Shaping a minibinder for a Prosthecobacter thioredoxin-related protein

The starting design is a 65-residue helical minibinder that sits against a largely loop-built surface of its target, a thioredoxin-related protein from Prosthecobacter. None of these binders has been made or assayed, so all structures and binding effects are computed.

Target sequence: MWKITLALSLLAAPLFACRLPFEPTLEAAMVKATARDQPILLLFTGSDWSLRSVTLDKELLENQTIEKILETSFILMMVDFPQRVKLASEQQRANTALAEKFQVSHFPTLISLRSDGSEIGRLEFHAATVESMAKILHDWLSRAGKTEKRN

Starting binder sequence: MARRIRREFTRERRRFARELRENGTVTIRTHARFRRAVERLLELMGSDDAGRPELLDAALAEARR

The binder's first helix sets F16 and L20 against target W49, joined by V26 from the following loop, where T25 meets target H106 and F107. The second helix brings I28 to target F81, A99 and F107, H31 to W49, F81 and Q83, F34 to Q83, and R35 to Q92. On the third, binder R52, L56 and D57 lie along the target's Q83 to V85 stretch. Replacements are always in the binder, and each mutant is compared with the working design, the best one so far.

Q: Is a gain, a loss or no change predicted from R29E+H31Q?

A: A large loss, with no reliable bound structure. Both positions are in the second helix. R29 has no lasting target contact, whereas H31 packs against target W49, F81 and Q83 and hydrogen bonds to Q83 and the F81 backbone. Losing that ring is the natural suspect, but the charge reversal at 29 cannot be excluded.

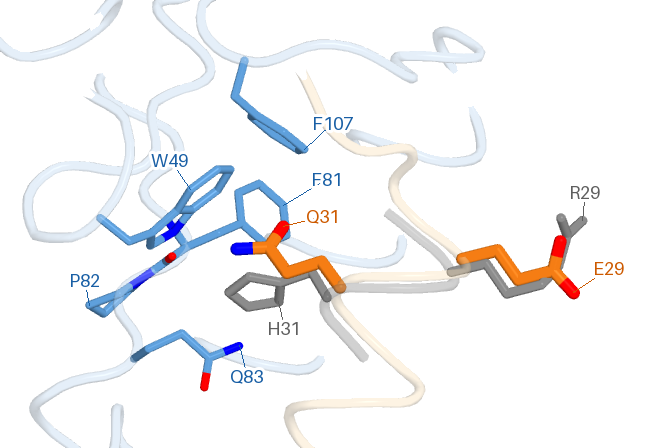
R29E+H31Q overlaid on the earlier pose near target W49, F81 and Q83, with old side chains gray, new ones orange and target residues blue. Only one of the repeated predictions is pictured each time, with dashes for its possible hydrogen bonds; the text goes by what most predictions agree on, which may be fewer bonds.

Q: In what direction, if any, would H31A move predicted binding?

A: Sharply downward. Alanine's methyl group cannot fill the histidine's space among target W49, F81 and Q83, and the mutant finds no dependable placement. This lone replacement suggests that position 31 anchors the interface.

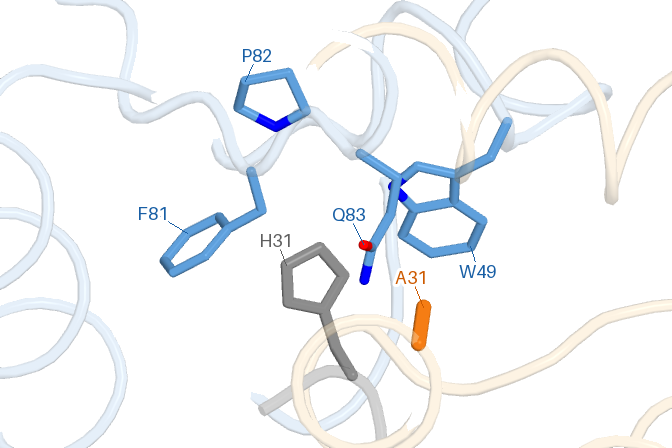
H31A overlaid on the earlier pose, with target W49, F81, P82 and Q83.

Q: Is the R35Y mutant expected to gain or lose affinity?

A: Neither; predicted affinity holds. R35 only packs against target Q92, while tyrosine hydrogen bonds to it and also reaches Q83 and K86. Binder E39 gains a salt bridge to target K86, but binder R52 slips off Q83. The extra contacts bring no net benefit, so the starting design stays.

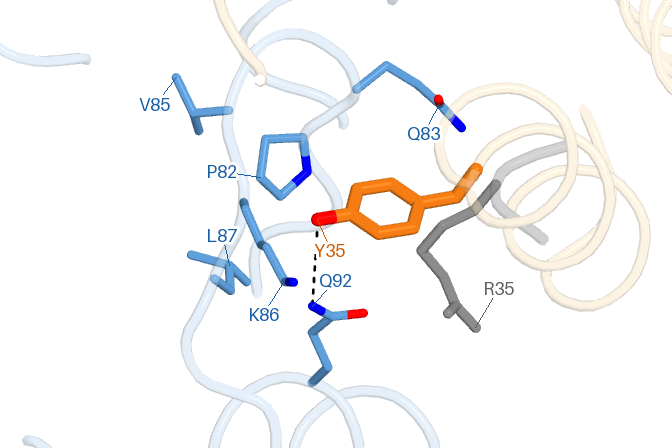
R35Y with target Q83, K86 and Q92.

Q: Is E39D predicted to be favourable or unfavourable for binding?

A: Neither; it looks neutral and is not kept. E39, in the second helix, has no consistent partner, and the shorter aspartate only grazes target K86. Binder R52 also comes close to that lysine, placing positive charges side by side. The acid's length appears to matter little here.

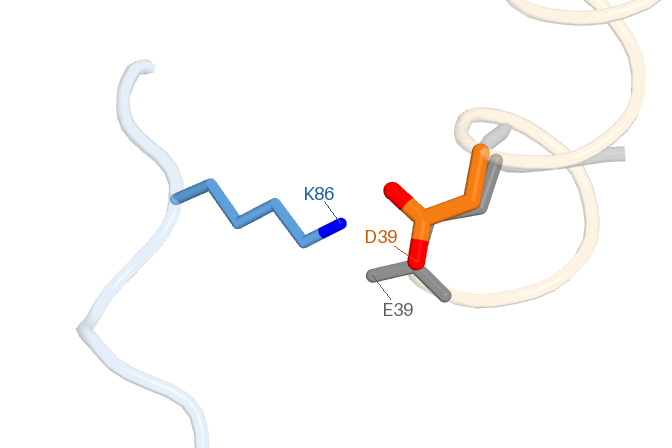
E39D with target K86.

Q: Does the L56N mutant retain less predicted affinity than the working design?

A: Yes, far less. L56, in the third helix, lies against target W49, Q83 and R84, and with asparagine no convincing complex forms. A polar amide probably pays to shed its water in this sheltered spot, and asparagine is also a poorer helix former.

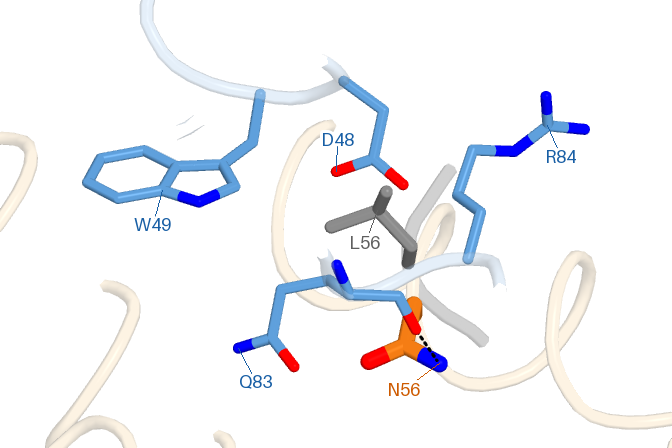
L56N with target D48, W49, Q83 and R84.

Q: Does L56P+D57E rate as positive, negative or null for predicted affinity?

A: Strongly negative, most likely. The leucine's packing and D57's salt bridge to target R84 are both altered, and the binding mode becomes uncertain. Glutamate keeps the charge, while proline tends to break helices, so proline is the likelier cause, though the pair is not separated.

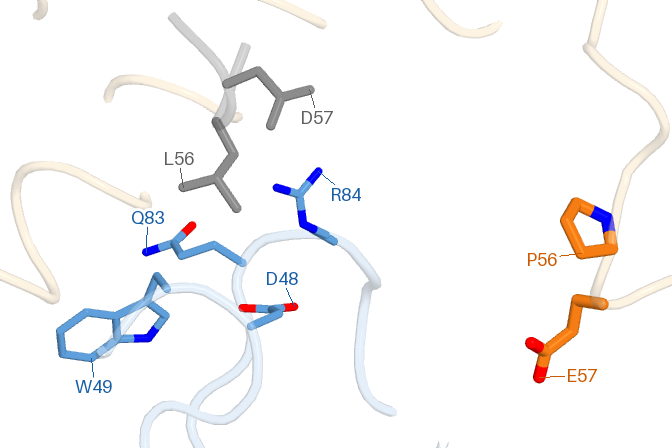
L56P+D57E overlaid on the earlier pose, with target W49, Q83 and R84.

Q: Should H31Q+R52Q bring a gain, a loss or no change in modelled binding?

A: A large loss, leaving no trustworthy pose. The mutant gives up both the H31 ring and binder R52, which lies along target Q83, R84 and V85. Glutamine at 31 has now appeared with different partners and similar results, which raises suspicion without isolating it.

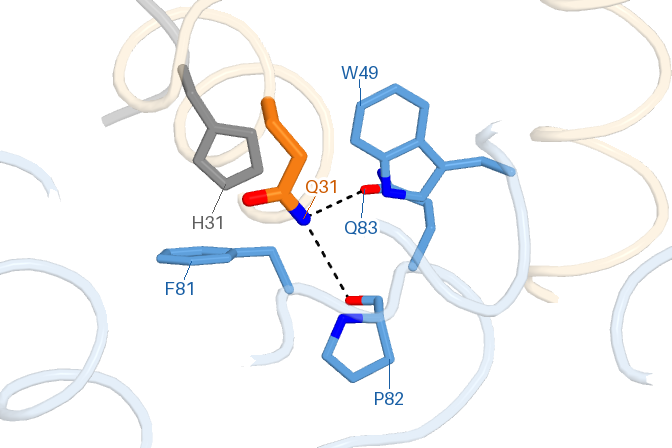
H31Q with target W49, F81, P82 and Q83.

Q: Which way, if at all, would F34K+R35M shift predicted binding?

A: Far downward, with the binder no longer reliably placed. In the second helix, F34 packs against target Q83 and R35 against Q92. Position 35 has already accepted tyrosine, so a charge in place of the phenyl ring may be the greater problem, but either replacement could contribute.

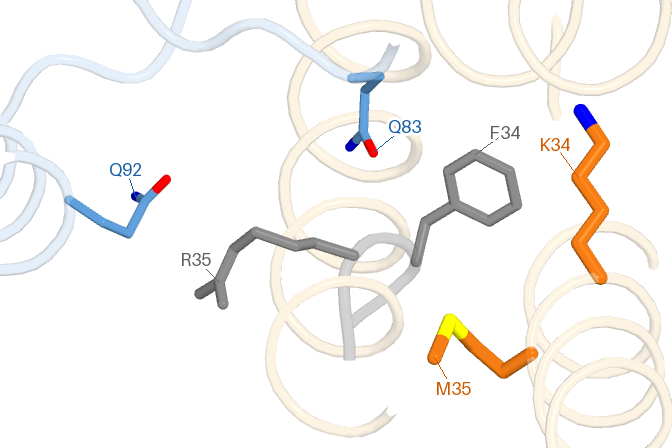
F34K+R35M overlaid on the earlier pose, with target Q83 and Q92.

Q: Is the L20G mutant likely to gain or lose affinity in the model?

A: It is expected to lose a great deal. L20 covers target W49 from the first helix, and without it no credible complex emerges. Glycine offers the tryptophan no side chain and may also loosen the helix.

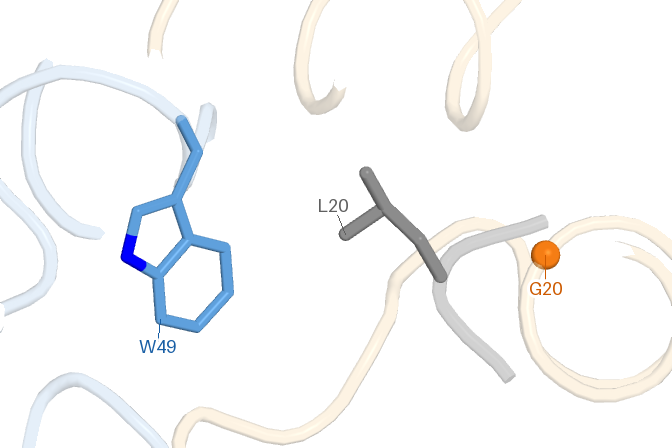
L20G overlaid on the earlier pose, with target W49.

Q: Is R52V in the binder favourable or unfavourable for predicted binding?

A: Very unfavourable. The arginine packs along target Q83, R84 and V85, while the valine mutant has no well-defined pose. A short, branched side chain probably cannot span that stretch of loop.

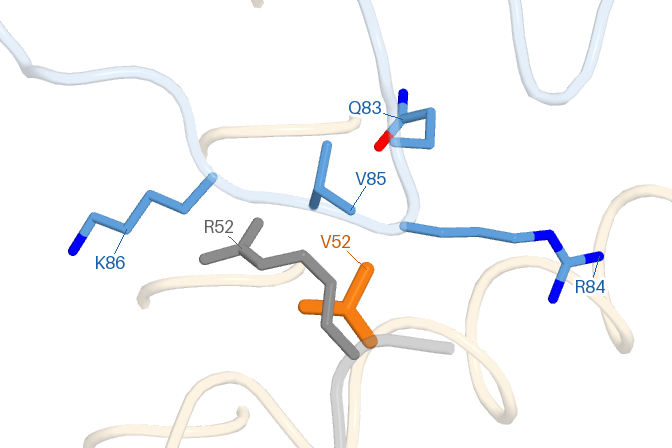
Binder R52V with target Q83, R84, V85 and K86.

Q: Is the R35Q mutant predicted to retain less affinity than the working design?

A: No, it holds more, and becomes the working design. Arginine's packing against target Q92 gives way to a hydrogen bond from glutamine. Tyrosine also bonds to Q92 without a gain, so the bond alone is not the explanation. A slimmer, neutral partner may simply fit better.

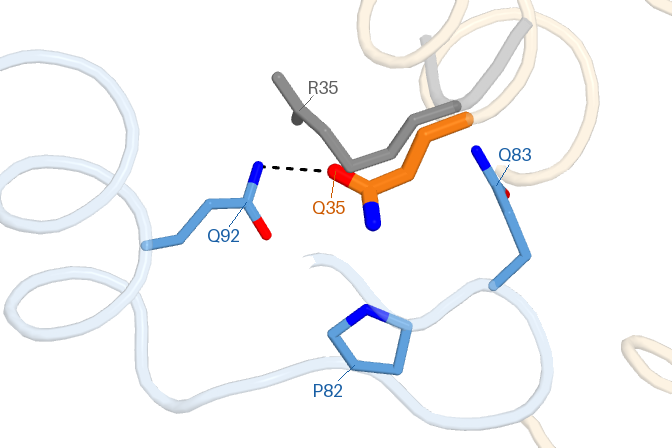
R35Q with target P82, Q83 and Q92.

Q: Is Q35A+P53R positive, negative or null for computed affinity?

A: Strongly negative, most likely, and the bound arrangement is unresolved. Alanine cannot keep the hydrogen bond to target Q92. In the third helix, P53 only brushes target R84, and an arginine there could repel it. Either or both may be responsible.

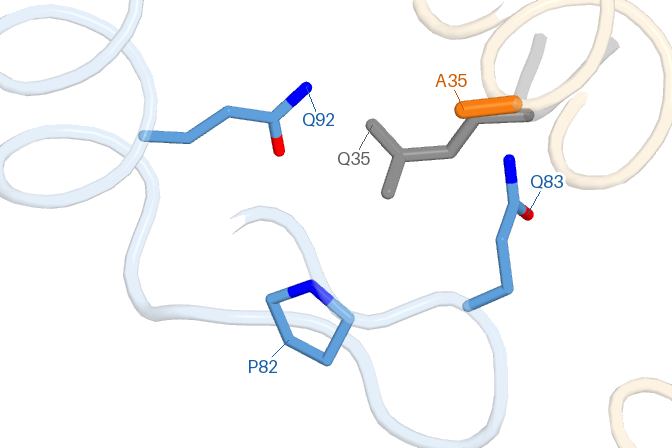
Q35A with target P82, Q83 and Q92.

Q: Gain, loss or no change in predicted binding from L56E?

A: A large loss. The leucine's packing on target W49, Q83 and R84 gives way to no dependable pose. Although R84 offers an opposite charge, glutamate fares as asparagine does, suggesting that this spot dislikes polar groups.

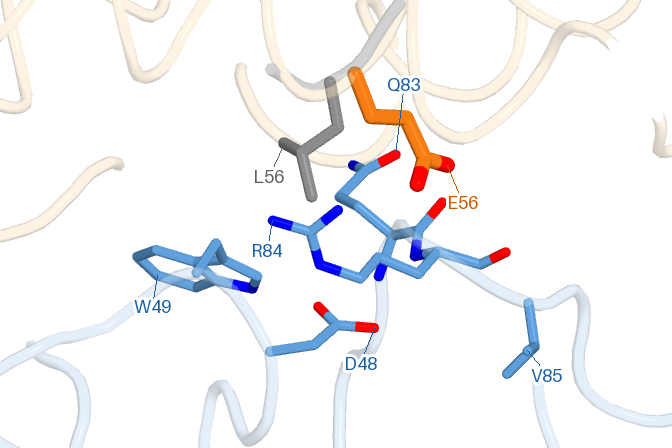
L56E overlaid on the earlier pose, with target D48, W49, Q83 and R84.

Q: In what direction, if any, would E39D+L56A move modelled binding?

A: Upward, and both replacements are carried forward with R35Q. In the working design E39 now forms a salt bridge with target K86, which aspartate preserves. Alanine at 56 loses target W49 but keeps Q83 and R84, while binder P53 and D57 gain packing against R84. A small nonpolar residue may let the third helix settle closer. E39D is neutral in the starting design, which hints at L56A, but that replacement is never tried alone.

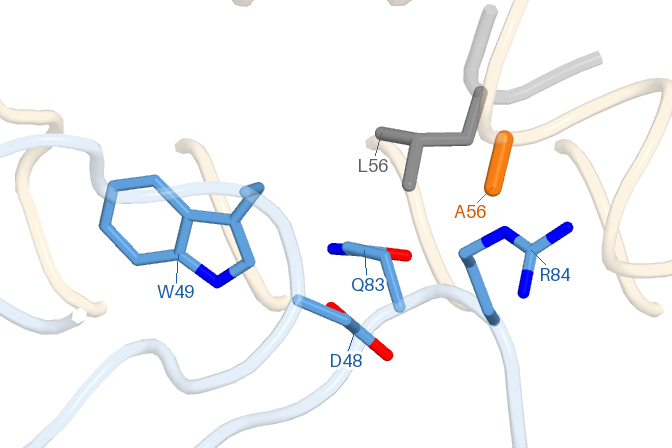
L56A with target D48, W49, Q83 and R84.

Q: Is the P53Y mutant expected to gain or lose affinity for the target?

A: It is predicted to lose substantially. Tyrosine packs against target R84 as proline does, but binder D57 stops doing so. That small change hardly explains the size of the drop; proline's compact, rigid shape may help position the helix.

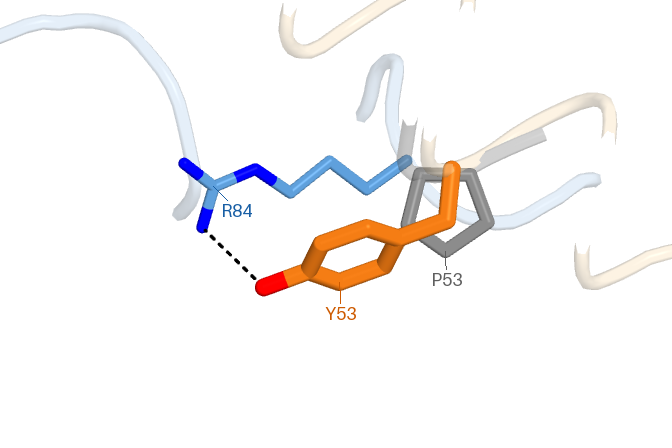
P53Y with target R84.

Q: Is H31Y favourable or unfavourable for binding in the model?

A: Neither; it looks neutral, and histidine stays. Tyrosine keeps packing against target F81 and Q83, adds packing on P82, and retains the hydrogen bond to the P82 backbone that histidine now makes. It gives up W49 and part of the bonding to F81 and Q83. Elsewhere, binder I28 gains target A99 and binder D39 loses its packing on K86. Set beside the alanine and glutamine mutants, this suggests that an aromatic ring matters more than the exact hydrogen bonds.

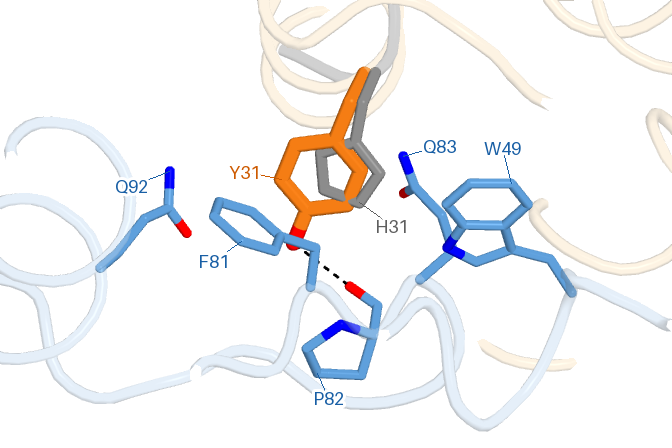
H31Y with target W49, F81, P82 and Q83.

Q: Does the I28L+R52H mutant retain less computed affinity than the working design?

A: Yes, much less, with no reliable pose. I28, in the second helix, now packs against target F81 and T96, and binder R52 runs from Q83 to K86 despite the lysine's like charge. Histidine lacks that reach, echoing the valine result, but this pair alone cannot assign the cause.

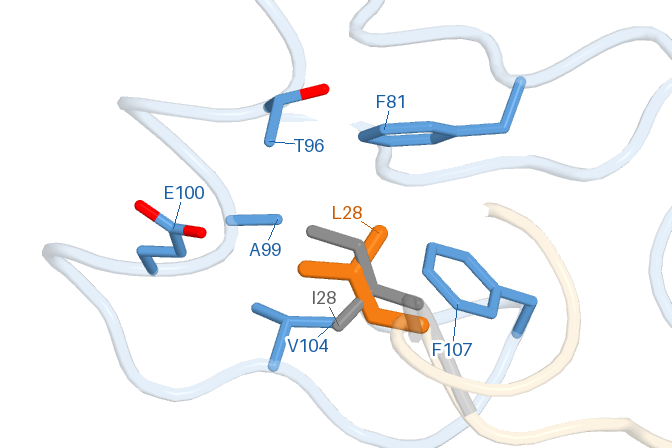
I28L with target F81, T96, A99 and F107.

Q: Is I28L alone positive, negative or null for predicted affinity?

A: Positive, most likely, and it is kept. Leucine maintains the contact with target F81 and trades T96 for A99. Its branch lies farther from the backbone, which may suit both this nonpolar patch and the helix. The result also points to R52H as the source of the preceding loss.

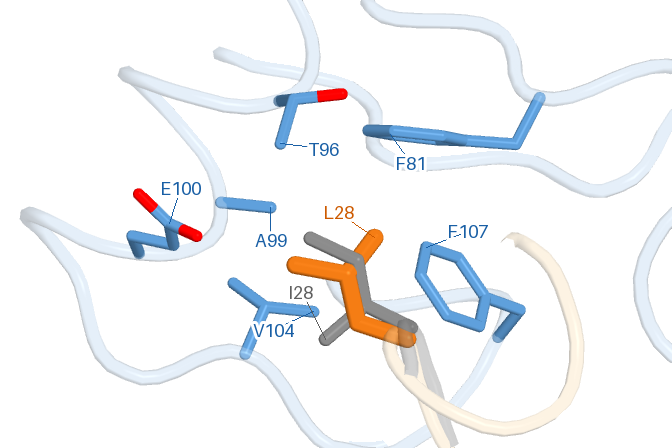
I28L with target F81, T96, A99 and F107.

The best design overall is I28L+R35Q+E39D+L56A. It is predicted to bind far better than the start, with a confidently modelled interface in which binder L60 also meets target W49.

Final binder sequence: MARRIRREFTRERRRFARELRENGTVTLRTHARFQRAVDRLLELMGSDDAGRPELADAALAEARR

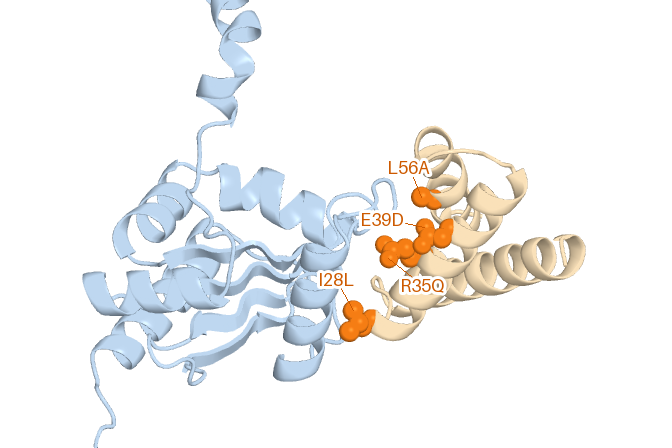
The final complex, with the target pale blue, the binder pale orange and side chains that differ from the start as orange spheres.

For this target, the predictions favor nonpolar cover for W49 and a close fit along the loop from F81 to K86. On the binder, that means leucine at 20 and 28, a ring at 31 (histidine or tyrosine), and probably phenylalanine at 34. Glutamine at 35 suits target Q92, and either acid at 39 can pair with K86. The third helix does best with a long arginine at 52, proline at 53 and a nonpolar residue at 56, where alanine serves in the best design, beside D57's salt bridge to target R84. The predictions argue against glycine at 20, alanine and probably glutamine at 31, shorter side chains at 52, bulk at 53, and polar residues or probably proline at 56.